Shaping an antibody Fv against GpW

The starting design is an antibody Fv modelled against the GpW protein from Hyphomicrobiales. Its heavy chain sits over the target's first helix, while its light chain reaches toward a second helix and nearby loops. All structures and binding outcomes here come from computation, not measurement.

Target sequence: MAWTQADIDALKRAIKTGARRVEYGSGETKRVVDYRSLAEMKEILADMEDEVAGPLAPQRTAITQFSRD

Starting design: VH: QVQLVQSGAEVKKPGASVKVSCKASGYTFTSYLIHWVRQAPGQGLEWMGTIEPYYVILNYAQKFQGRVSMTRDTSTSTVYMELSSLRYEDTAVYYCARGPDDLDDDDSLGIDTGLDYWGQGTLVTVSS VL: QSVLTQPASVSGSPGQSITISCTGTSSDGDDYYGVSWYQQHPGKAPKLMIYEYSKRASGVSSRFSGSKSGNTASLTISGLQAEDEADYYCFSSNFSKGFVFGGGTKLTVL

Predicted complex (target, then binder):
């Protein structure tokens, strides 16, 4: 499963809000993860950052744009 | 120059709902958390919940789960807090307060709980 | 459940130093993160004094300092002045409960 920069941003923001439940993606690719601890969230964040920095990492995609309501 | 301006005082009956607004200015609205905090007369501060306004990530205090709803409107840089099924003990001053913006700083991913700017407060009185 | 415990009141004379403690306890064993301190005078909104345990907010006197030891954060006010008489609150993050304020400490300057 390929992580994106938007996924990293969502997890970072969840950590800062104290939220344990994070929604990744949108529409039919939407997935929801309920984390058990802050240590788990930080571990996954490190994995995300490693993956995004690799050859499969998306560049400046739509994930860096702010959405409008 | 950062400013949070809240809607005016409200008087409500038990069982009603109240919706308080908090209009932000002077900064990039979607880059900062907003917390809602209340204070009953003669009592301490009580955290109600947090909204992250870019993705709309919500974290409600367990005490208010099921009765509180937080929303935002990015076109007006405004957050809203709605509290339903009001009781006499919900009489309080309700504050919005700006939380930290450290969303892209991976060095510290620091737990910063600083509420650096506060709204003026909105008195909600629940009375028969 | 999760509680940030502060003394109900503290007092000191002008020119003295005082310390207000904020001790985190949790029946589920969760840690507290990121303590900040607020001063509140009657009828006014709280004012941020200290964040991230020990960092002074902009415009806050160097008489205010913060520290951490174990599960206890401390706010120290040196050179007490009459205007320091106020209520003081700590605020922290807890993974299980989100955010929480301490119960508050009334500081009296005698």
């Amino acid at each position: 499963m390929a992580w994106t920069q938007a996924d990293i941003d969502a997890l970072k923001r969840a950590i800062k809000t104290g939220a344990r439940r994070v929604e990744y993606g949108s529409g039919e690719t939407k997935r929801v993860v309920d984390y058990r601890s802050l240590a788990e969230m930080k571990e996954i964040l490190a994995d995300m950052e490693d993956e995004v920095a690799g050859p499969l990492a998306p560049q400046r995609t739509a994930i860096t744009q702010f959405s409008r309501d | 120059q950062v400013q949070l301006v809240q809607s005016g005082a409200e008087v409500k009956k038990p069982g009603a709902s109240v919706k308080v607004s908090c209009k932000a200015s002077g900064y990039t609205f979607t880059s900062y958390l907003i917390h809602w905090v209340r204070q009953a007369p003669g009592q301490g501060l009580e955290w109600m919940g947090t909204i992250e306004p870019y993705y709309v990530i919500l974290n409600y205090a367990q005490k208010f789960q099921g009765r509180v709803s937080m929303t935002r409107d990015t076109s007006t840089s405004t957050v809203y807090m709605e509290l339903s099924s009001l009781r006499y003990e919900d009489t309080a001053v309700y504050y919005c307060a700006r939380g930290p913006d450290d969303l892209d700083d991976d060095d510290s991913l620091g737990i910063d709980t600083g509420l650096d700017y506060w709204g003026q407060g909105t008195l909600v009185t629940v009375s028969s | 459940q999760s509680v940030l415990t502060q003394p109900a009141s503290v007092s000191g004379s002008p020119g003295q130093s005082i310390t207000i403690s904020c001790t985190g306890t949790s029946s589920d064993g969760d840690d507290y993160y990121g303590v900040s301190w607020y001063q509140q005078h009657p009828g006014k909104a709280p004012k941020l004094m200290i964040y991230e345990y020990s960092k002074r907010a902009s415009g806050v006197s160097s008489r205010f300092s913060g520290s951490k030891s174990g599960n206890t954060a401390s706010l120290t006010i040196s050179g007490l002045q009459a205007e320091d008489e106020a209520d003081y609150y700590c605020f922290s993050s807890n993974f299980s409960k989100g955010f929480v304020f301490g119960g508050g400490t009334k500081l009296t300057v005698l």

The prefixes H: and L: mark the binder's heavy and light chains, each numbered sequentially, and unprefixed residues belong to the target. Arg13 forms a salt bridge with H:Glu52 and is surrounded by H:Thr30, H:Tyr54, H:Tyr55, H:Ile57 and H:Leu103. Thr17 meets H:Leu33, H:Thr50 and L:Phe99, while H:Asn59 hydrogen-bonds to the backbone of Thr17 and Gly18. L:Phe95 lies against Arg20, Arg36, Ser37, Leu38 and Met41. Each candidate is built from the incumbent, the best design so far, and compared with it.

Is the candidate with H:L33T, H:D101Y and L:N94H worse at binding than the starting design? Yes, it is predicted to be worse. H:Leu33 rests against Lys16 and Thr17, whereas the other two original residues have no lasting target contact. The candidate cannot be placed reliably, so its contacts offer no explanation, and it is set aside.

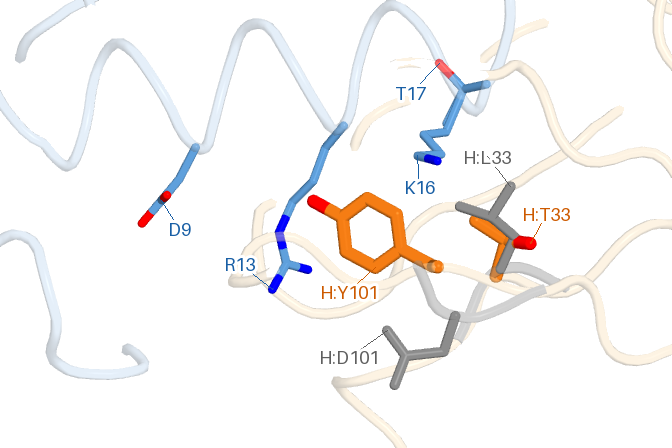
H:D101Y and H:L33T are overlaid on the earlier pose, with old side chains gray, new ones orange, and target Asp9, Arg13, Lys16 and Thr17 blue. Only one of the repeated predictions is pictured each time, with dashes for its possible hydrogen bonds; only those that persist from model to model count as bonds in the text.

Can the candidate with H:N59D, H:D104T and L:F95L out-bind the incumbent? No, it is predicted to fall short. Its pose is uncertain, but aspartate lacks the hydrogen-bond donor that H:Asn59 offers the target backbone, and leucine has less surface than the L:Phe95 ring. Either loss could matter, and the replacement at H:104 cannot be judged separately.

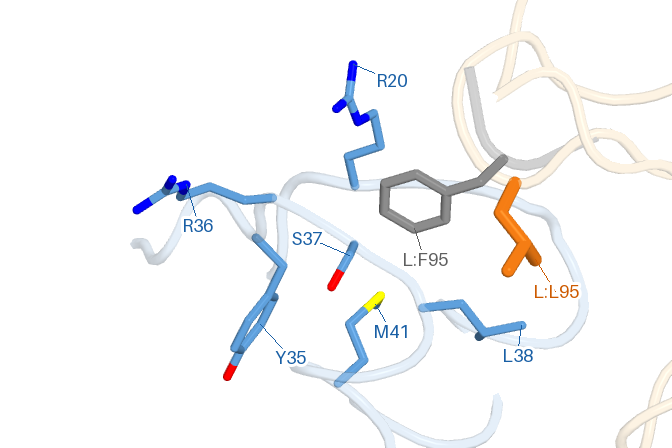
L:F95L is overlaid on the earlier pose near Arg20, Arg36, Leu38 and Met41.

Do H:T50S, H:L109W and H:G110E strengthen or weaken the complex? They weaken it, by prediction. In the incumbent, H:Thr50 leans on Thr17, H:Leu109 skims both helices and H:Gly110 grazes Lys16. Two larger side chains might crowd this part of the third heavy-chain loop, CDR-H3, though without a dependable pose that remains a guess.

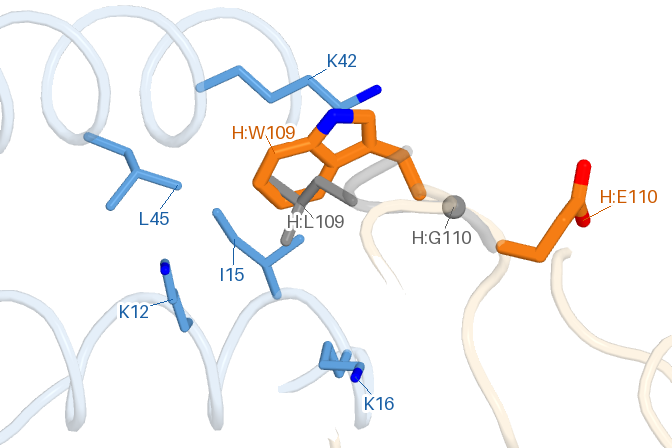
H:L109W and H:G110E appear with Lys12, Ile15, Lys16, Lys42 and Leu45.

Would H:N59M, H:D102W and L:F95S leave the Fv binding any differently? Yes, it is expected to bind more weakly. Methionine removes the amide at H:59, serine removes the ring at L:95, and tryptophan adds bulk near Lys16. No trustworthy pose emerges. Both candidates altering H:Asn59 and L:Phe95 lose, suggesting that at least one of those residues matters.

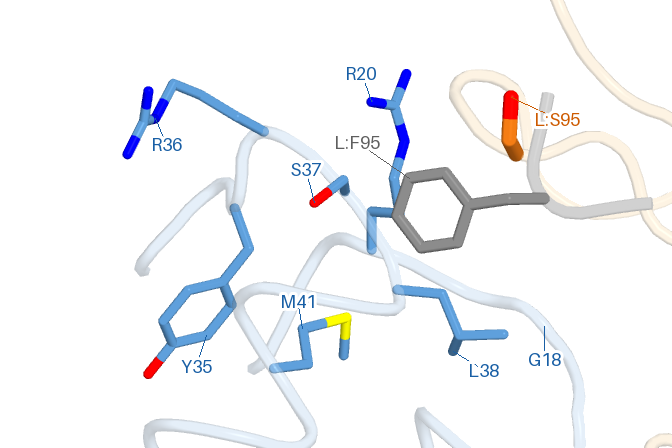
L:F95S appears with Arg20, Arg36, Ser37, Leu38 and Met41.

Is the candidate with H:L33S, H:D102Y and H:D104E at least as good as the incumbent? Yes, and it surpasses it in predicted binding, so all three replacements carry forward. H:Ser33 gives up the leucine's packing. Where H:Asp102 only brushes Lys16, H:Tyr102 lies against Arg13 and Lys16 and hydrogen-bonds to Thr17. The backbones of H:Tyr102 and H:Glu104 bond to Lys16, and H:Tyr55 gains a hydrogen bond to Asp9. These additions may outweigh the lost packing, but no single replacement can take the credit.

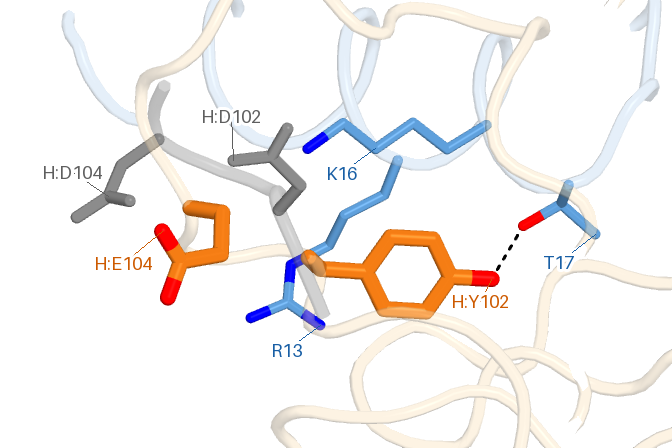
H:D102Y and H:D104E appear with Arg13, Lys16 and Thr17, the old binder overlaid on the new pose.

Is the H:E104D candidate worse at binding than the incumbent? No, the two are predicted to be comparable. Restoring aspartate reduces the backbone hydrogen bond with Lys16 to a faint touch. The previous gain therefore probably owes more to H:33, H:102 or both. The incumbent keeps H:Glu104.

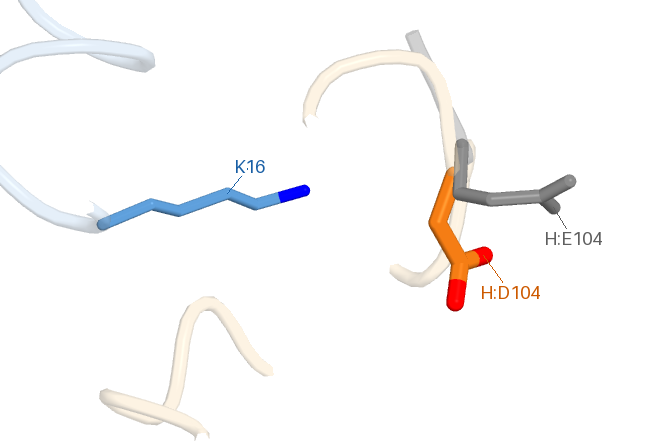
H:E104D appears beside Lys16.

Can the candidate with H:S33V, H:P100L and H:Y102D out-bind the incumbent? Yes, the prediction is that it can, and it becomes the incumbent. H:Val33 just reaches Thr17, while H:Leu100 and H:Asp102 make no consistent contact. The tyrosine's interactions disappear, but H:Asp101 gains a salt bridge to Lys16 and H:Leu103 settles against Arg13 and Lys16. Removing a rigid proline may let the loop rearrange, although the three effects are not separated.

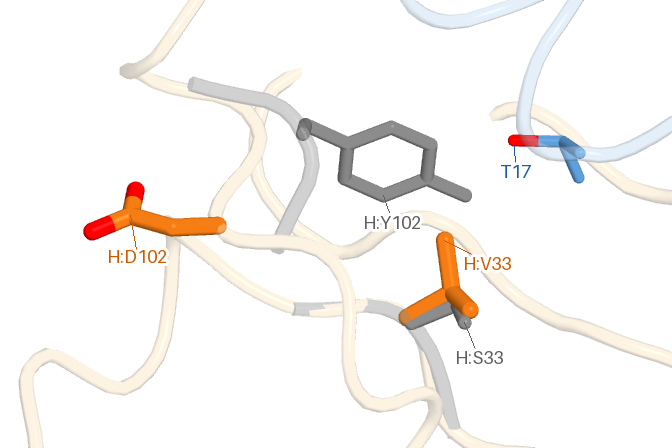
H:Y102D and H:S33V appear with Thr17, the old binder overlaid on the new pose.

Do H:Y55A, H:D101F and H:L103F strengthen or weaken the complex? They do neither in the model, and the incumbent stays. Alanine abandons the tyrosine's contacts with Asp9, Ala10 and Arg13. H:Phe101 trades a salt bridge for packing against Lys16, and H:Phe103 covers Asp9, Lys12 and Arg13. With the H:Asp102 backbone now bonding to Lys16, gains plausibly balance losses.

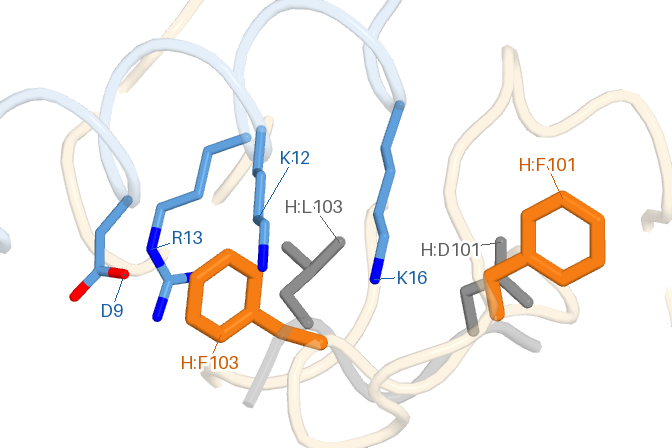
H:L103F and H:D101F appear with Asp9, Lys12, Arg13 and Lys16.

Does the candidate with H:T50Q, H:L109H and L:F99Y at least match the incumbent? No, its predicted binding falls far short. Packing against Thr17 fades at H:50 and vanishes at L:99, while H:His109 loses the leucine's hold on Lys42 and Leu45. The Fv shifts, breaking the H:Asp101 salt bridge and the H:Asn59 bond to Thr17. The space around Thr17 may not accept larger polar groups, though the histidine could also be responsible.

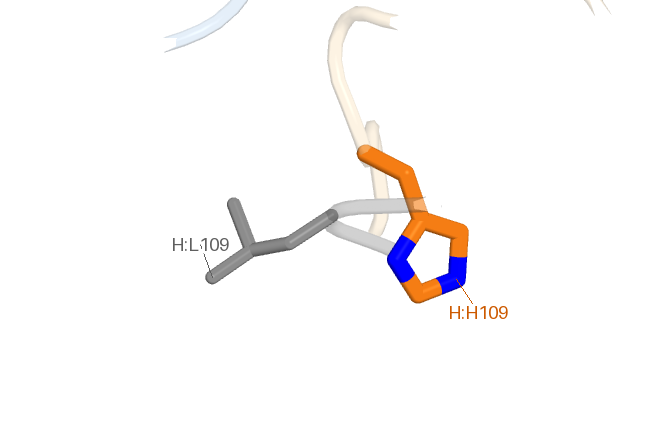
H:L109H appears with the old binder overlaid on the new pose.

Would H:D101E, H:L103R and H:L109I change how the Fv binds? Yes, it is predicted to bind far more weakly. H:Ile109 keeps Lys42 and Leu45 and adds Ile15, but H:Glu101 and H:Arg103 both disengage. Arginine may be repelled by Arg13 and Lys16, whose hydrocarbon stems suit leucine. New salt bridges from H:Asp102 and H:Asp106 to Lys16 do not rescue the candidate.

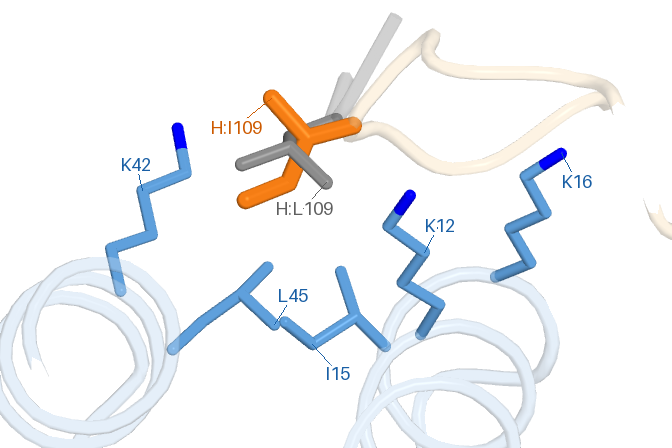
H:L109I appears with Lys12, Ile15, Lys16, Lys42 and Leu45.

Is the H:D106N candidate a worse binder than the incumbent? No, their computed binding is comparable. The neutral amide only glances off Lys12, where aspartate forms a salt bridge. That bridge seems to add little, as is common for charge pairs that compete with water. H:Asp106 stays.

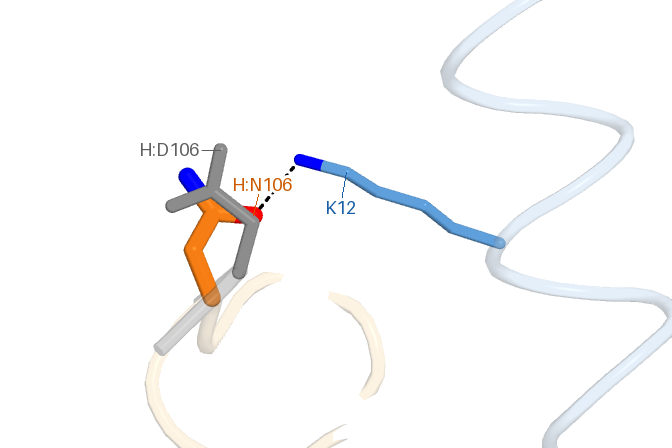
H:D106N appears beside Lys12.

Can the H:S108D candidate out-bind the incumbent? No, the prediction is a tie, and serine is retained. Both residues hydrogen-bond to Lys16 through their backbone, which probably explains why a different side chain, even an acidic one, matters so little.

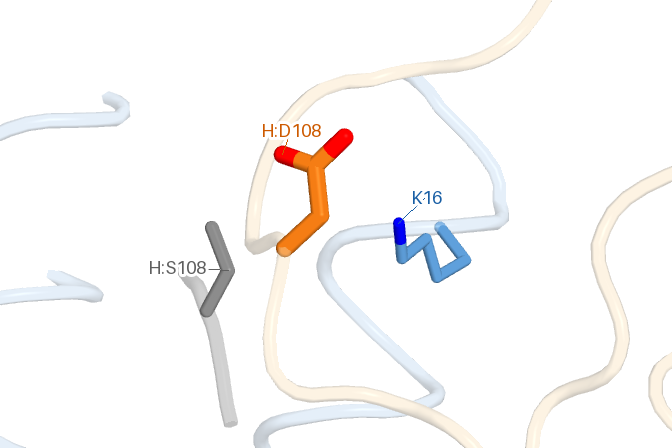
H:S108D appears beside Lys16.

Does H:Y55R strengthen or weaken the complex? It is predicted to do neither. Arginine preserves the packing along Asp9, Ala10 and Arg13, forms a salt bridge with Asp9 and bonds to the Ala6 backbone. It also brings positive charge close to Arg13, which may cancel any benefit.

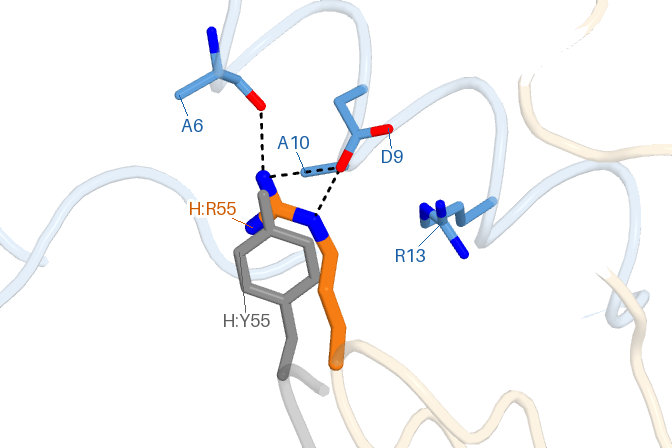
H:Y55R appears with Ala6, Asp9, Ala10 and Arg13.

Would H:Y55W leave the Fv binding any differently from the incumbent? No, essentially no difference is expected. Tryptophan still hydrogen-bonds to Asp9, but its packing moves toward Ala6 and Ala10. Alongside the arginine result and the combination containing alanine, this suggests a tolerant position. Tyrosine remains.

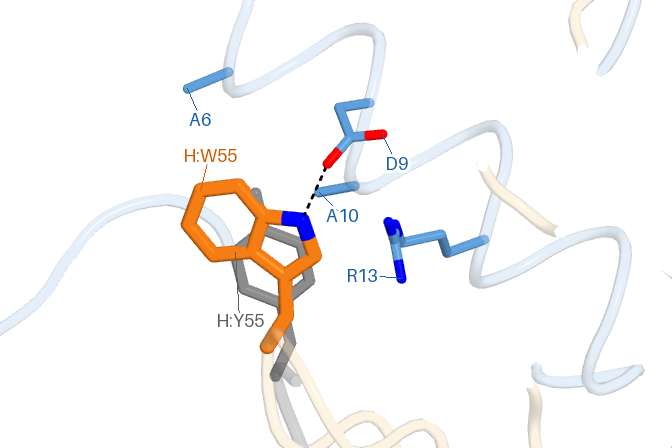
H:Y55W appears with Ala6, Asp9, Ala10 and Arg13.

If the bar is binding at least as well as the incumbent, does H:G110T clear it? Yes, it is predicted to surpass it, and the replacement is kept. Threonine retains glycine's backbone hydrogen bond to Lys16 and adds one through its hydroxyl. Nearby, H:Asp106 switches from Lys12 to Lys16, the H:Leu109 backbone bonds to Lys42, and the H:Ser108 backbone releases Lys16. The gain belongs to this replacement alone, probably through the added bond and the loop's adjustment.

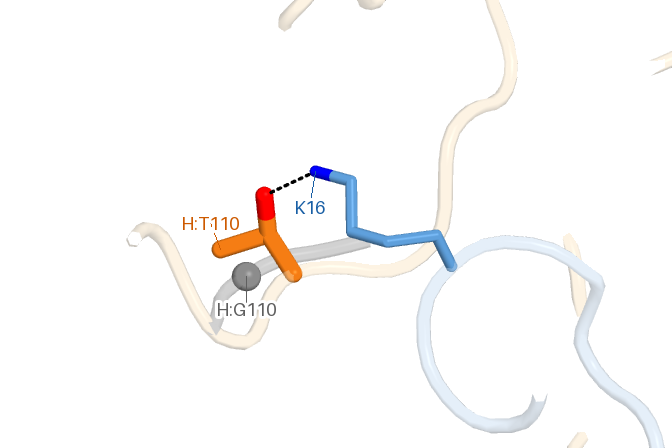
H:G110T appears beside Lys16.

The best design overall carries H:L33V, H:P100L, H:D104E and H:G110T. It is predicted to bind far better than the starting design, with moderate confidence in its modelled interface.

Final design: VH: QVQLVQSGAEVKKPGASVKVSCKASGYTFTSYVIHWVRQAPGQGLEWMGTIEPYYVILNYAQKFQGRVSMTRDTSTSTVYMELSSLRYEDTAVYYCARGLDDLEDDDSLTIDTGLDYWGQGTLVTVSS VL: QSVLTQPASVSGSPGQSITISCTGTSSDGDDYYGVSWYQQHPGKAPKLMIYEYSKRASGVSSRFSGSKSGNTASLTISGLQAEDEADYYCFSSNFSKGFVFGGGTKLTVL

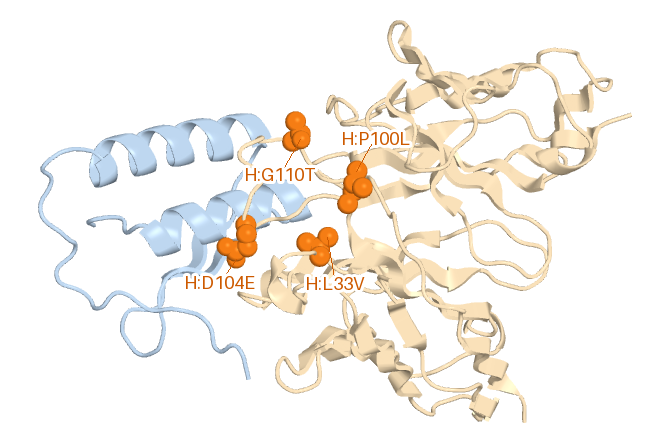
The whole final complex shows the target in pale blue, the binder in pale orange, and side chains that differ from the start as orange spheres.

Against this target, the predictions favor a binder that encloses Arg13, Lys16 and Thr17. Arg13 takes acidic partners at H:52 and H:104, with aromatic or hydrophobic packing at H:54, H:57 and H:103. Lys16 takes aspartates at H:101 and H:106, backbone hydrogen bonds and a small hydroxyl side chain at H:110, the only individually demonstrated gain. Around Thr17, the favored arrangement has compact residues at H:33 and H:50, an amide at H:59 and phenylalanine at L:99. An aromatic ring at L:95 and an aliphatic residue at H:109 cover the second helix.

The predictions disfavor positive charge at H:103, larger polar groups around Thr17, and giving up H:Asn59 and L:Phe95, although each warning rests on combined replacements. They tolerate variety at H:55, H:104, H:106 and H:108, where a bond gained or lost need not change the expected binding.